# Mutating a nanobody against a DUF2294 family protein

The target is a DUF2294 family protein from Thermoleophilia, possibly just one domain of it.

Target sequence: MTRELERIQGGELLAAISNAMVRLRKEHAGKGPTEAKTYWAGDDMLIVLMGGGYTAAEETLYQEGRGDTVRHSRQAFQDVLEGRMREIIGDMTRREVVAFMSASHQSPDLALEVFVLAPTESDSPTTARDQTSPEG

Starting nanobody, numbered sequentially rather than by an antibody scheme: QVQLVESGGGLVQAGGSLRLSCGASGTDFDILSAGWYRQASGKQRELVASIGYDGSTRYADSVKGRFTISRDNAKNTVYLQMNSLKPEDTAVYYCKALLSSDPSVDFYWGQGTQVTVSS

Backbone model:
């Protein structure tokens, strides 16, 4: 089975990661993103893109020309949550998170989280499976 | 209120087998990952086995080949099959799980179940 088919068949993991990251933001900010999607980039990088999550306060700051304040605040918040996000990803994937990077964009409202994982030793593609996976 | 509950512990002779189960009571949740830890009297708690969302696993060297962690997503239950038990496996076994329940994602510990392996 090709790497592309295995990545498609691994969609339950990616959806679960998206849901976990949305819930983490909702838990700590009172409001979560309305959209989220997680992607593999190659074998060793996860990318989470989220949108639609401005709080009323953030929306007011943005509309008054203070998008830089929202961006700075979100970056600080992401830094505070980094350890917890790395722990969640590491536990869900059973892989070491070696780096975390984040960014946010205003108009549209987008937040980006990137997790770089340590390479697996030999059998990394066998982890991409899924409802029909023989892994149990 | 979500609470993890372990079961399946007990007294067994060396060479025997036990199967531990870890489930949760309370509101709806998903298990995102789980692990089994053990703590022998007077020692630090140590990881025995863990399992990720996709079923990938990791084992402590001392139990490889004898213990198997598994999960049943339909029952929201995690298992530890322990075969070829040795007296040194005697410990309180704890389940730890990452649970997702709107609006929270957090780790929970069970209360522990005693496993005693007699020689």
């Amino acid at each position: 089975m090709t790497r592309e088919l295995e990545r498609i068949q691994g969609g339950e993991l990616l959806a679960a990661i998206s849901n976990a990251m949305v819930r983490l933001r909702k838990e700590h900010a009172g409001k979560g993103p309305t959209e989220a999607k997680t992607y593999w980039a190659g074998d060793d990088m996860l990318i989470v893109l989220m949108g639609g999550g401005y709080t009323a306060a953030e929306e007011t700051l943005y509309q008054e020309g203070r998008g830089d304040t929202v961006r700075h605040s979100r970056q600080a918040f992401q830094d505070v949550l980094e350890g917890r996000m790395r722990e969640i990803i590491g536990d869900m994937t059973r892989r070491e998170v070696v780096a975390f990077m984040s960014a946010s964009h205003q108009s549209p409202d987008l937040a980006l989280e990137v997790f770089v994982l340590a390479p697996t030793e030999s059998d990394s593609p066998t982890t991409a499976r899924d409802q029909t996976s023989p892994e149990g | 209120q979500v609470q993890l509950v372990e079961s399946g512990g007990g007294l067994v002779q060396a060479g025997g087998s036990l199967r531990l189960s870890c489930g949760a009571s309370g509101t709806d949740f998903d298990i995102l990952s789980a692990g089994w830890y053990r703590q022998a009297s007077g020692k630090q708690r140590e990881l025995v086995a863990s399992i990720g969302y996709d079923g990938s696993t990791r084992y402590a060297d001392s139990v490889k080949g004898r213990f198997t962690i598994s999960r049943d997503n339909a029952k929201n239950t995690v298992y530890l099959q322990m075969n070829s038990l040795k007296p040194e496996d005697t410990a309180v076994y704890y389940c730890k799980a990452l649970l997702s329940s709107d609006p929270s994602v957090d780790f929970y510990w069970g209360q522990g179940t005693q496993v005693t392996v007699s020689s």

All structures and binding effects here are model predictions, so experiments might show something different.

Step 1. Problem: Would Ser33His and Val105Tyr be predicted to help or hurt the interaction with the target? Solution: Hurt, badly. In the starting nanobody, Ser33 in CDR1 hydrogen-bonds to the target's Asp91, and Val105 in CDR3 nestles against target Ala20, Arg23 and Ile88. The variant cannot be placed reliably on the target. Both new side chains are bulkier, so crowding at either site is plausible. The starting sequence remains the working design.

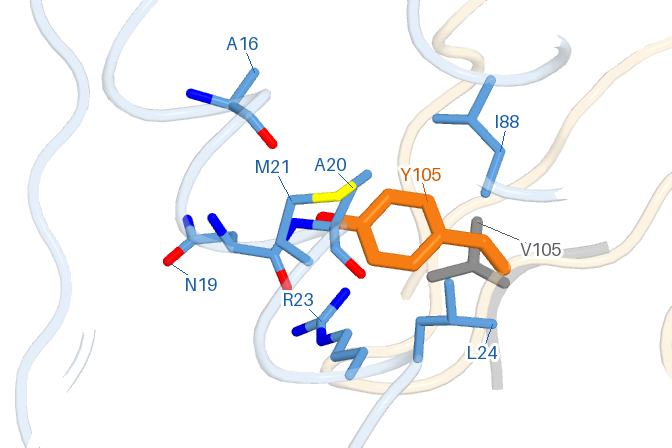
Val105Tyr overlaid on the starting pose near target Ala20, Arg23 and Ile88, with the old side chain gray, the new one orange and target residues blue. Dashes in these pictures mark polar contacts in a single prediction; the text counts only contacts that most of the models share.

Step 2. Problem: Relative to the working design, would Gly55Thr and Ser100Asp be expected to raise or lower binding? Solution: Raise it, most likely. Position 55 in CDR2 has no consistent contact with either residue. In CDR3, Ser100's hydrogen bond to target Arg23 becomes a salt bridge from Asp100, and the nanobody's Asp102 pairs with that arginine too. Matching its positive charge is the likeliest benefit, though neither mutation is tested alone. Both are carried forward.

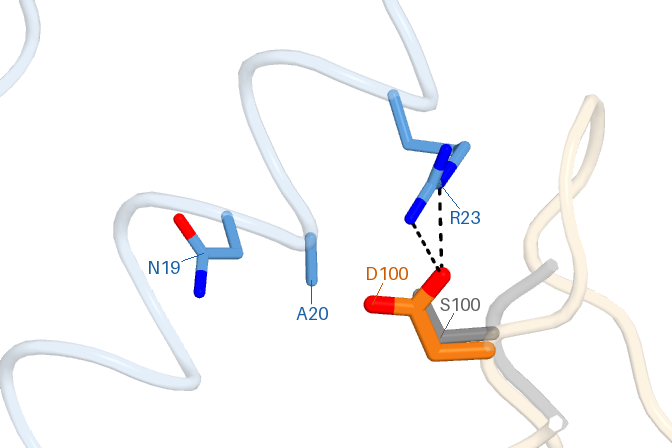
Ser100Asp beside target Asn19, Ala20 and Arg23.

Step 3. Problem: Is predicted binding diminished in the variant with Ser33His and Ser50Asp? Solution: Yes, diminished. His33 keeps the hydrogen bond to target Asp91, and Asp50 in CDR2 turns a hydrogen bond with target Arg94 into a salt bridge. But the nanobody shifts, and its Tyr53 loses contact with target Glu12 and Leu13, along with a backbone hydrogen bond to Met92. Those losses may outweigh the new charge pair.

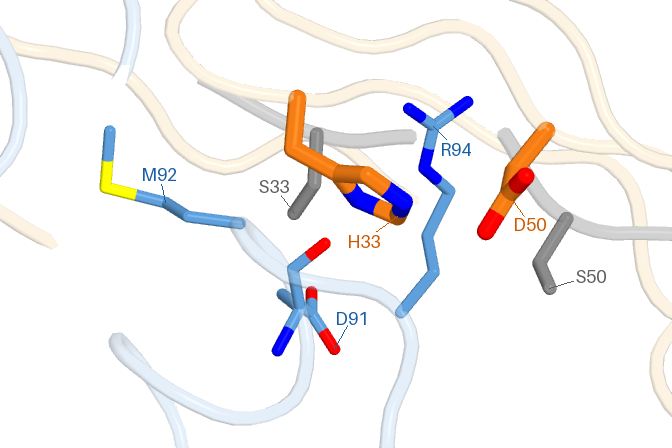
Ser33His and Ser50Asp with target Asp91, Met92 and Arg94.

Step 4. Problem: Suppose Ser50Gly and Asp102Glu were present. Would the nanobody be modelled as a poorer binder? Solution: No, a better one. Gly50 gives up the hydrogen bond to target Arg94, while the longer Glu102 keeps the salt bridge to target Arg23. Ser33 loses its hydrogen bond, but the backbone of the nanobody's Ala34 now bonds to Arg94, its Lys96 pairs with target Glu87, and its Leu98 reaches target Met92. Removing a side chain may let the surfaces settle together. Both mutations join the working design.

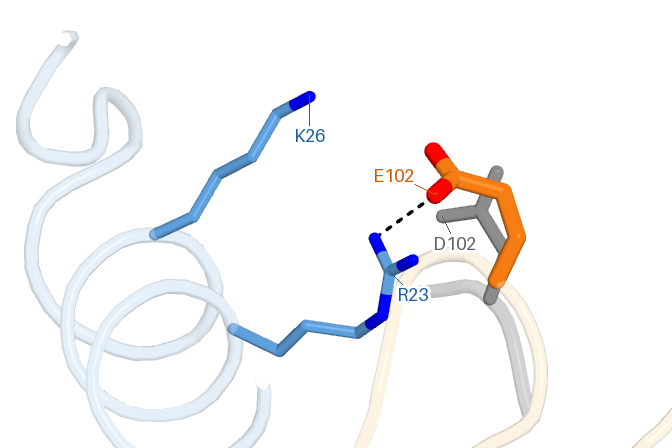
Asp102Glu beside target Arg23 and Lys26.

Step 5. Problem: Would Ser33Gly and Asp100Val help or hurt the modelled interaction? Solution: Hurt, and by a lot. Gly33 only grazes target Asp91, where serine rested against it. Val100 still touches target Arg23 but cannot form a salt bridge, and the nanobody's Val105 loses target Ala20. The missing charge is a natural suspect, although the two mutations cannot be separated here.

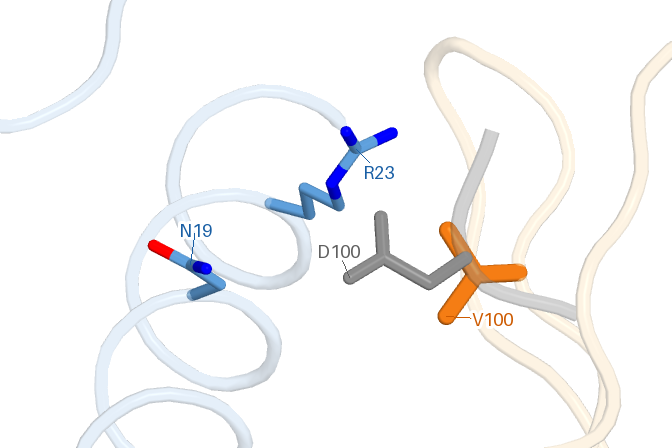
Asp100Val beside target Asn19 and Arg23.

Step 6. Problem: Would Ala34Gln and Ser56Ala be expected to raise or lower binding? Solution: Raise it, most likely. Gln34 in CDR1 keeps the backbone hydrogen bond to target Arg94, and Ala56 in CDR2 skims target Thr93 and Arg94 just as serine did. The visible gain lies elsewhere: the nanobody's Lys96 adds a salt bridge to target Asp91. Any effect of the mutations therefore looks indirect. Both are kept.

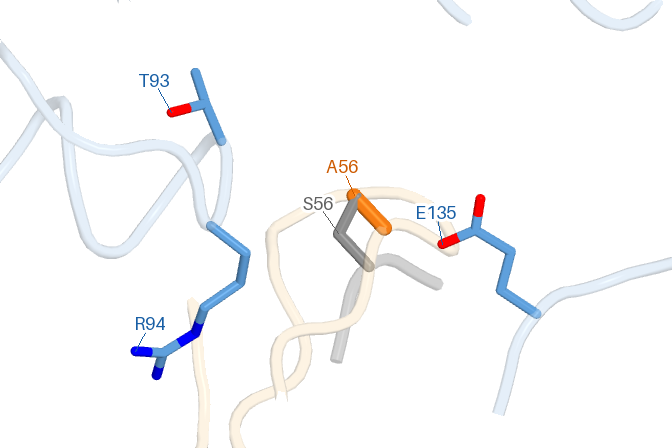
Ser56Ala near target Thr93 and Arg94.

Step 7. Problem: Is computed binding diminished with Ser33Asn and Thr57Gln? Solution: Yes, greatly. In the working design, Ser33 lies against target Asp91 and Thr57 in CDR2 only brushes target Arg94. The variant has no dependable binding position, so its contacts cannot be read. One possibility is that asparagine, like histidine, fits the space beside Asp91 less well than serine.

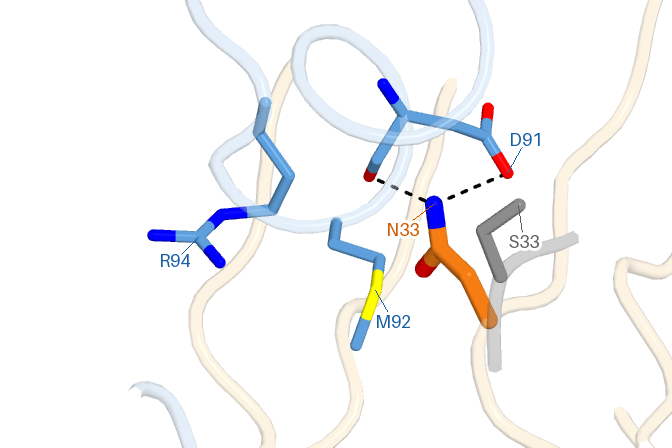
Ser33Asn near target Asp91, Met92 and Arg94.

Step 8. Problem: Suppose Ser33Gly and Val105Ile were present. Would the predicted binding become poorer? Solution: No, about as good as before. Gly33 again has little contact with target Asp91. Ile105 keeps target Ala20 and Arg23, reaches Ile88 and makes a backbone hydrogen bond to Arg84. These changes may offset each other. Since glycine is tolerated here, Asp100Val looks the likelier cause of the drop in step 5. The working design stays as it is.

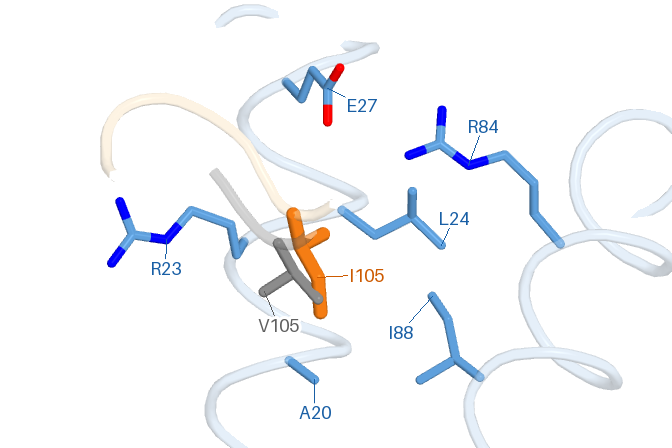
Val105Ile among target Ala20, Arg23, Arg84 and Ile88.

Step 9. Problem: Would Gly35Asp and Thr57Tyr be expected to help or hurt the interaction? Solution: Hurt. Both original residues make only glancing contact with target Arg94. Asp35 in CDR1 now forms a salt bridge with it, and Tyr57 reaches target Ala128, near the end of the chain. However, the nanobody moves and its Lys96 loses both salt bridges, to target Glu87 and Asp91. As in step 3, a new acid at Arg94 comes with losses elsewhere.

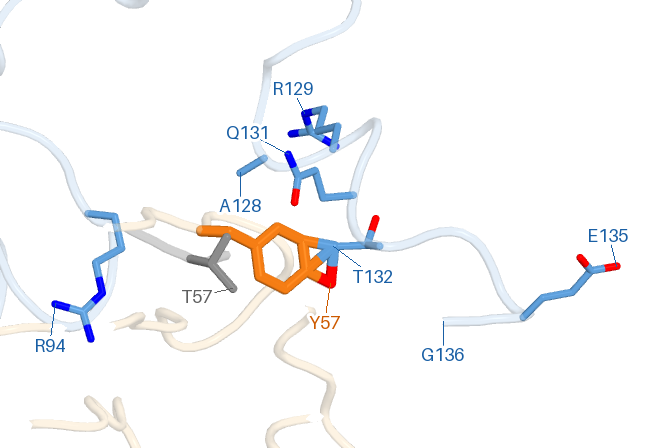
Thr57Tyr near target Arg94 and Ala128.

Step 10. Problem: Relative to the working design, would Tyr53Trp and Asp106Glu raise or lower predicted binding? Solution: Most likely lower it, and sharply. Trp53 in CDR2 covers the same target residues as tyrosine (Glu12, Leu13, Ala16 and Met92) and keeps the backbone hydrogen bond to Met92. Glu106 in CDR3, like aspartate, sits near the target's negatively charged Glu27. The contacts do not explain the loss, though a poorer ring fit or stronger repulsion is conceivable.

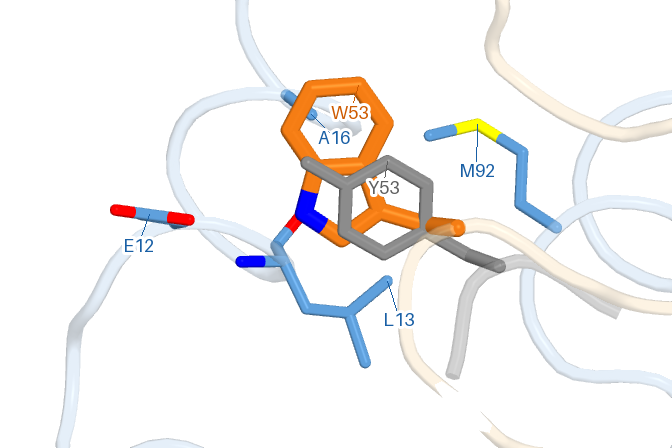
Tyr53Trp with target Glu12, Leu13, Ala16 and Met92.

Step 11. Problem: Is modelled binding diminished in the variant carrying Tyr53Gln and Ala56His? Solution: Yes, severely. Gln53 gains a hydrogen bond to the backbone of target Leu13 but loses Glu12, and it offers no ring to this largely nonpolar patch. His56 presses against target Arg94, which alanine only skimmed, and the nanobody's Lys96 lets go of target Asp91. Either a poorer fit at 53 or added bulk at 56 could be responsible.

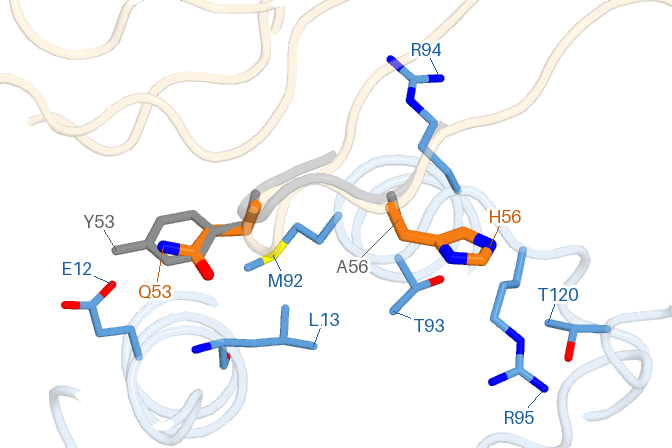
Tyr53Gln and Ala56His near target Glu12, Leu13, Met92 and Arg94.

Step 12. Problem: Suppose Ala56Gly and Phe107Gly were present. Would we expect a poorer binder? Solution: Yes, a much poorer one. Ala56 has little target contact to lose, but Phe107 in CDR3 spreads across target Glu87, Ile88 and Asp91. The model finds no convincing arrangement for the variant. Losing that broad aromatic surface is the likelier explanation, and two extra glycines may also loosen the loops.

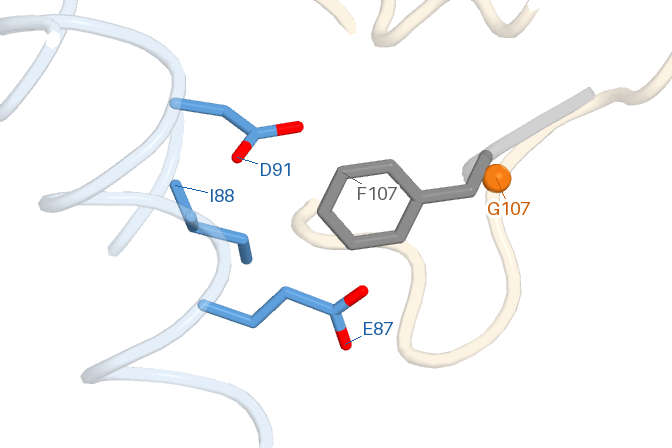
Phe107Gly overlaid on the working design's pose, with target Glu87, Ile88 and Asp91.

Step 13. Problem: Would Ser33Thr and Ala56Phe help or hurt the predicted interaction? Solution: Hurt, considerably. Thr33 adds a hydrogen bond to target Asp91 and touches Met92, while Phe56 hardly meets target Arg94 despite its size. The nanobody shifts, and its Lys96 again loses the salt bridge to Asp91. Extra bulk at either position may push the binder out of its preferred seat.

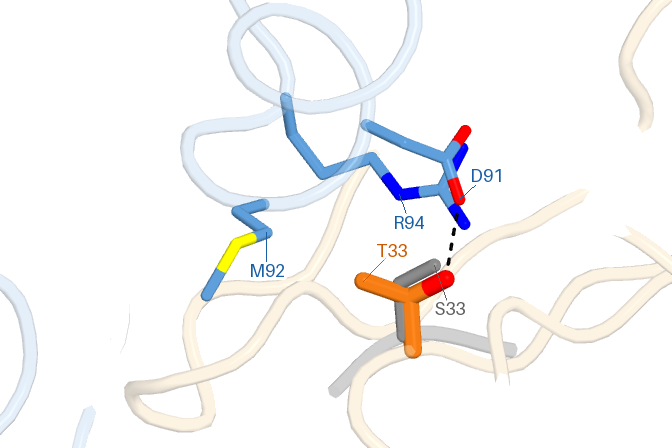
Ser33Thr with target Asp91, Met92 and Arg94.

Step 14. Problem: Would Arg58Tyr and Asp100Tyr be expected to raise or lower binding? Solution: Lower it substantially, most likely. Tyr58 in CDR2 leans on target Arg94 as arginine did. Tyr100 touches target Asn19 and Arg23 but gives up the salt bridge, and the nanobody's Lys96 parts from target Asp91. Together with step 5, this suggests that a neutral side chain is a poor substitute for the acid at 100.

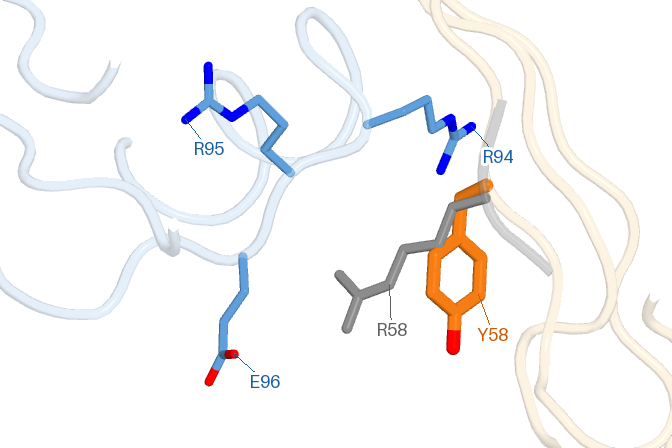
Arg58Tyr beside target Arg94, Arg95 and Glu96.

Step 15. Problem: Is predicted binding diminished by Leu98Ile and Pro103Gln? Solution: No, it is essentially undiminished. In CDR3, Ile98 keeps target Ile88 and trades Met92 for Asp91, while Gln103, like proline, stays at the fringe near target Arg23. The nanobody's Glu102 swaps its salt bridge with Arg23 for a backbone hydrogen bond, hinting that this second charge pair is dispensable. Neither mutation is adopted.

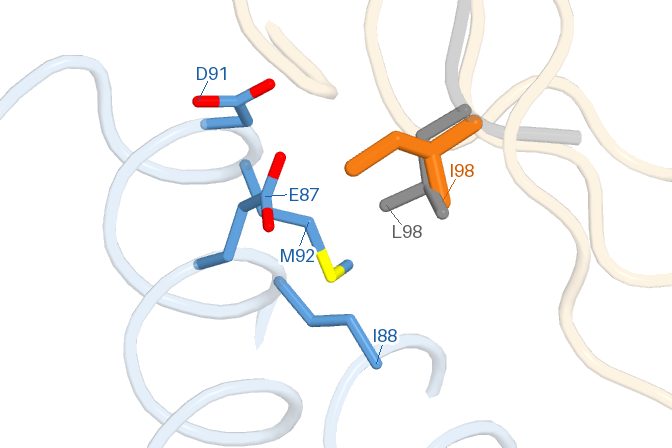
Leu98Ile among target Glu87, Ile88, Asp91 and Met92.

Step 16. Problem: Suppose Gly35Leu and Val105Tyr were present. Would the nanobody be a poorer binder in the model? Solution: Yes, far poorer. Gly35 lies just within reach of target Arg94, and Val105 sits against target Ala20 and Arg23. No trustworthy complex emerges for the variant. Tyr105 also appears in step 1, with the same result, so its ring may be too large for this site, though Leu35 could contribute.

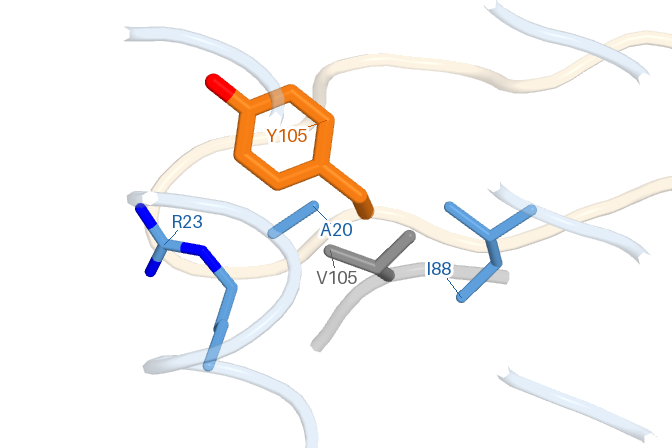
Val105Tyr overlaid on the working design's pose, with target Ala20, Arg23 and Ile88.

Step 17. Problem: Would Arg58Ser and Tyr59Trp be predicted to help or hurt the interaction? Solution: Neither, really. Ser58 still touches target Arg94, and position 59 in CDR2 makes no lasting contact with either ring. The nanobody apparently does not need arginine at 58, which fits Asp100Tyr being the main problem in step 14. The working design is unchanged.

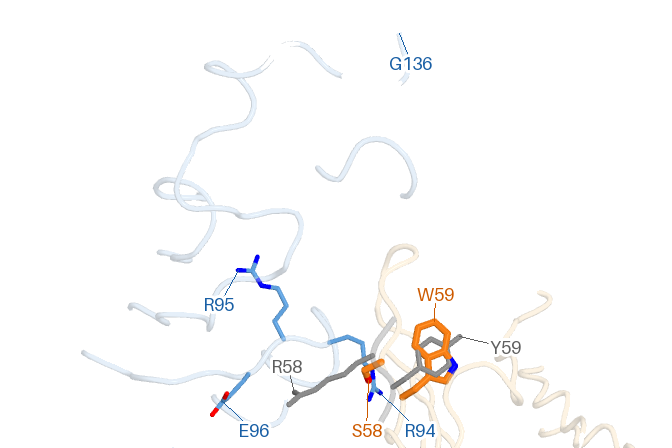
Arg58Ser and Tyr59Trp near target Arg94, Arg95 and Glu96.

Step 18. Problem: Relative to the working design, would Gln34Asp and Val105Gln be expected to raise or lower binding? Solution: Lower it, most likely. Asp34 keeps the backbone hydrogen bond to target Arg94. Gln105 retains valine's contacts and adds hydrogen bonds to target Ala20 and Arg84, while the nanobody's Asp100 lies less closely against target Arg23. A polar amide may cost more to bury than those bonds repay, but the new charge at 34 could also matter.

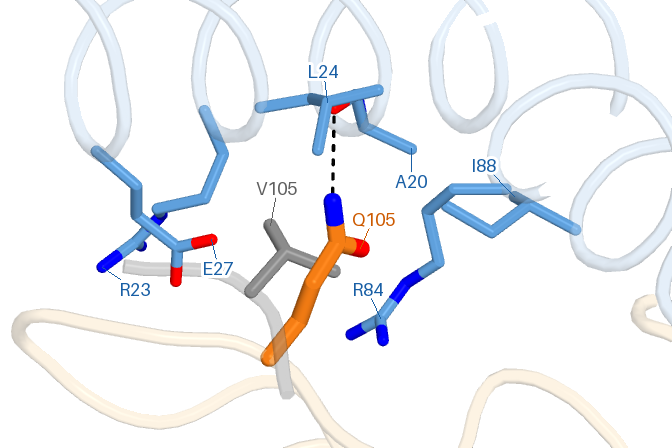
Val105Gln among target Ala20, Arg23, Arg84 and Ile88.

The best design overall is the one from step 6, carrying Ala34Gln, Ser50Gly, Gly55Thr, Ser56Ala, Ser100Asp and Asp102Glu. It is predicted to bind far better than the starting nanobody, with moderate confidence in the modelled interface.

Final sequence: QVQLVESGGGLVQAGGSLRLSCGASGTDFDILSQGWYRQASGKQRELVAGIGYDTATRYADSVKGRFTISRDNAKNTVYLQMNSLKPEDTAVYYCKALLDSEPSVDFYWGQGTQVTVSS

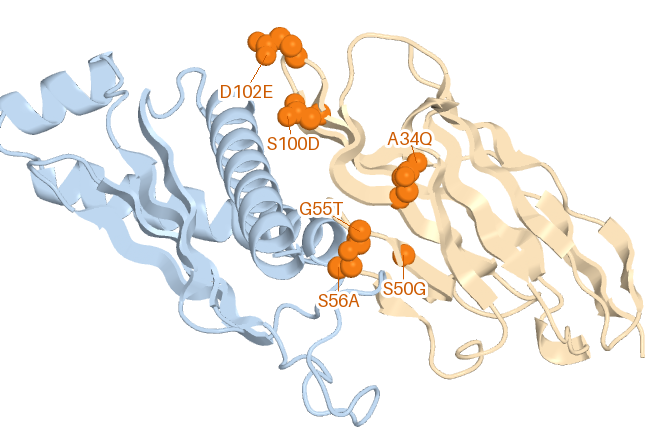
The final complex, with the target pale blue, the nanobody pale orange and side chains that differ from the start as orange spheres.

So what does this target want? With the caution that every mutation was tried in a pair, the predictions favor acidic side chains facing target Arg23, especially the nanobody's Asp100, with Glu102 in support. They also favor a nanobody lysine at 96 bridging target Glu87 and Asp91.

For packing, they favor the nanobody's Tyr53 on target Glu12, Leu13, Ala16 and Met92, and its Phe107 across target Glu87, Ile88 and Asp91. Medium aliphatic side chains suit the sites nearby: leucine or isoleucine at 98 against target Ile88, and valine or isoleucine at 105 against target Ala20 and Arg23. Around target Asp91 and Arg94, they favor small nanobody residues at 33, 35, 50 and 56, with the backbone at 34 holding Arg94. Positions 58, 59 and 103 appear more forgiving.

The predictions argue against neutralizing position 100, replacing Tyr53 or Phe107, putting tyrosine or glutamine at 105, or enlarging the small residues. They also discourage chasing target Arg94 with acids at 35 or 50, since each new salt bridge there comes with a shifted nanobody and lost contacts elsewhere.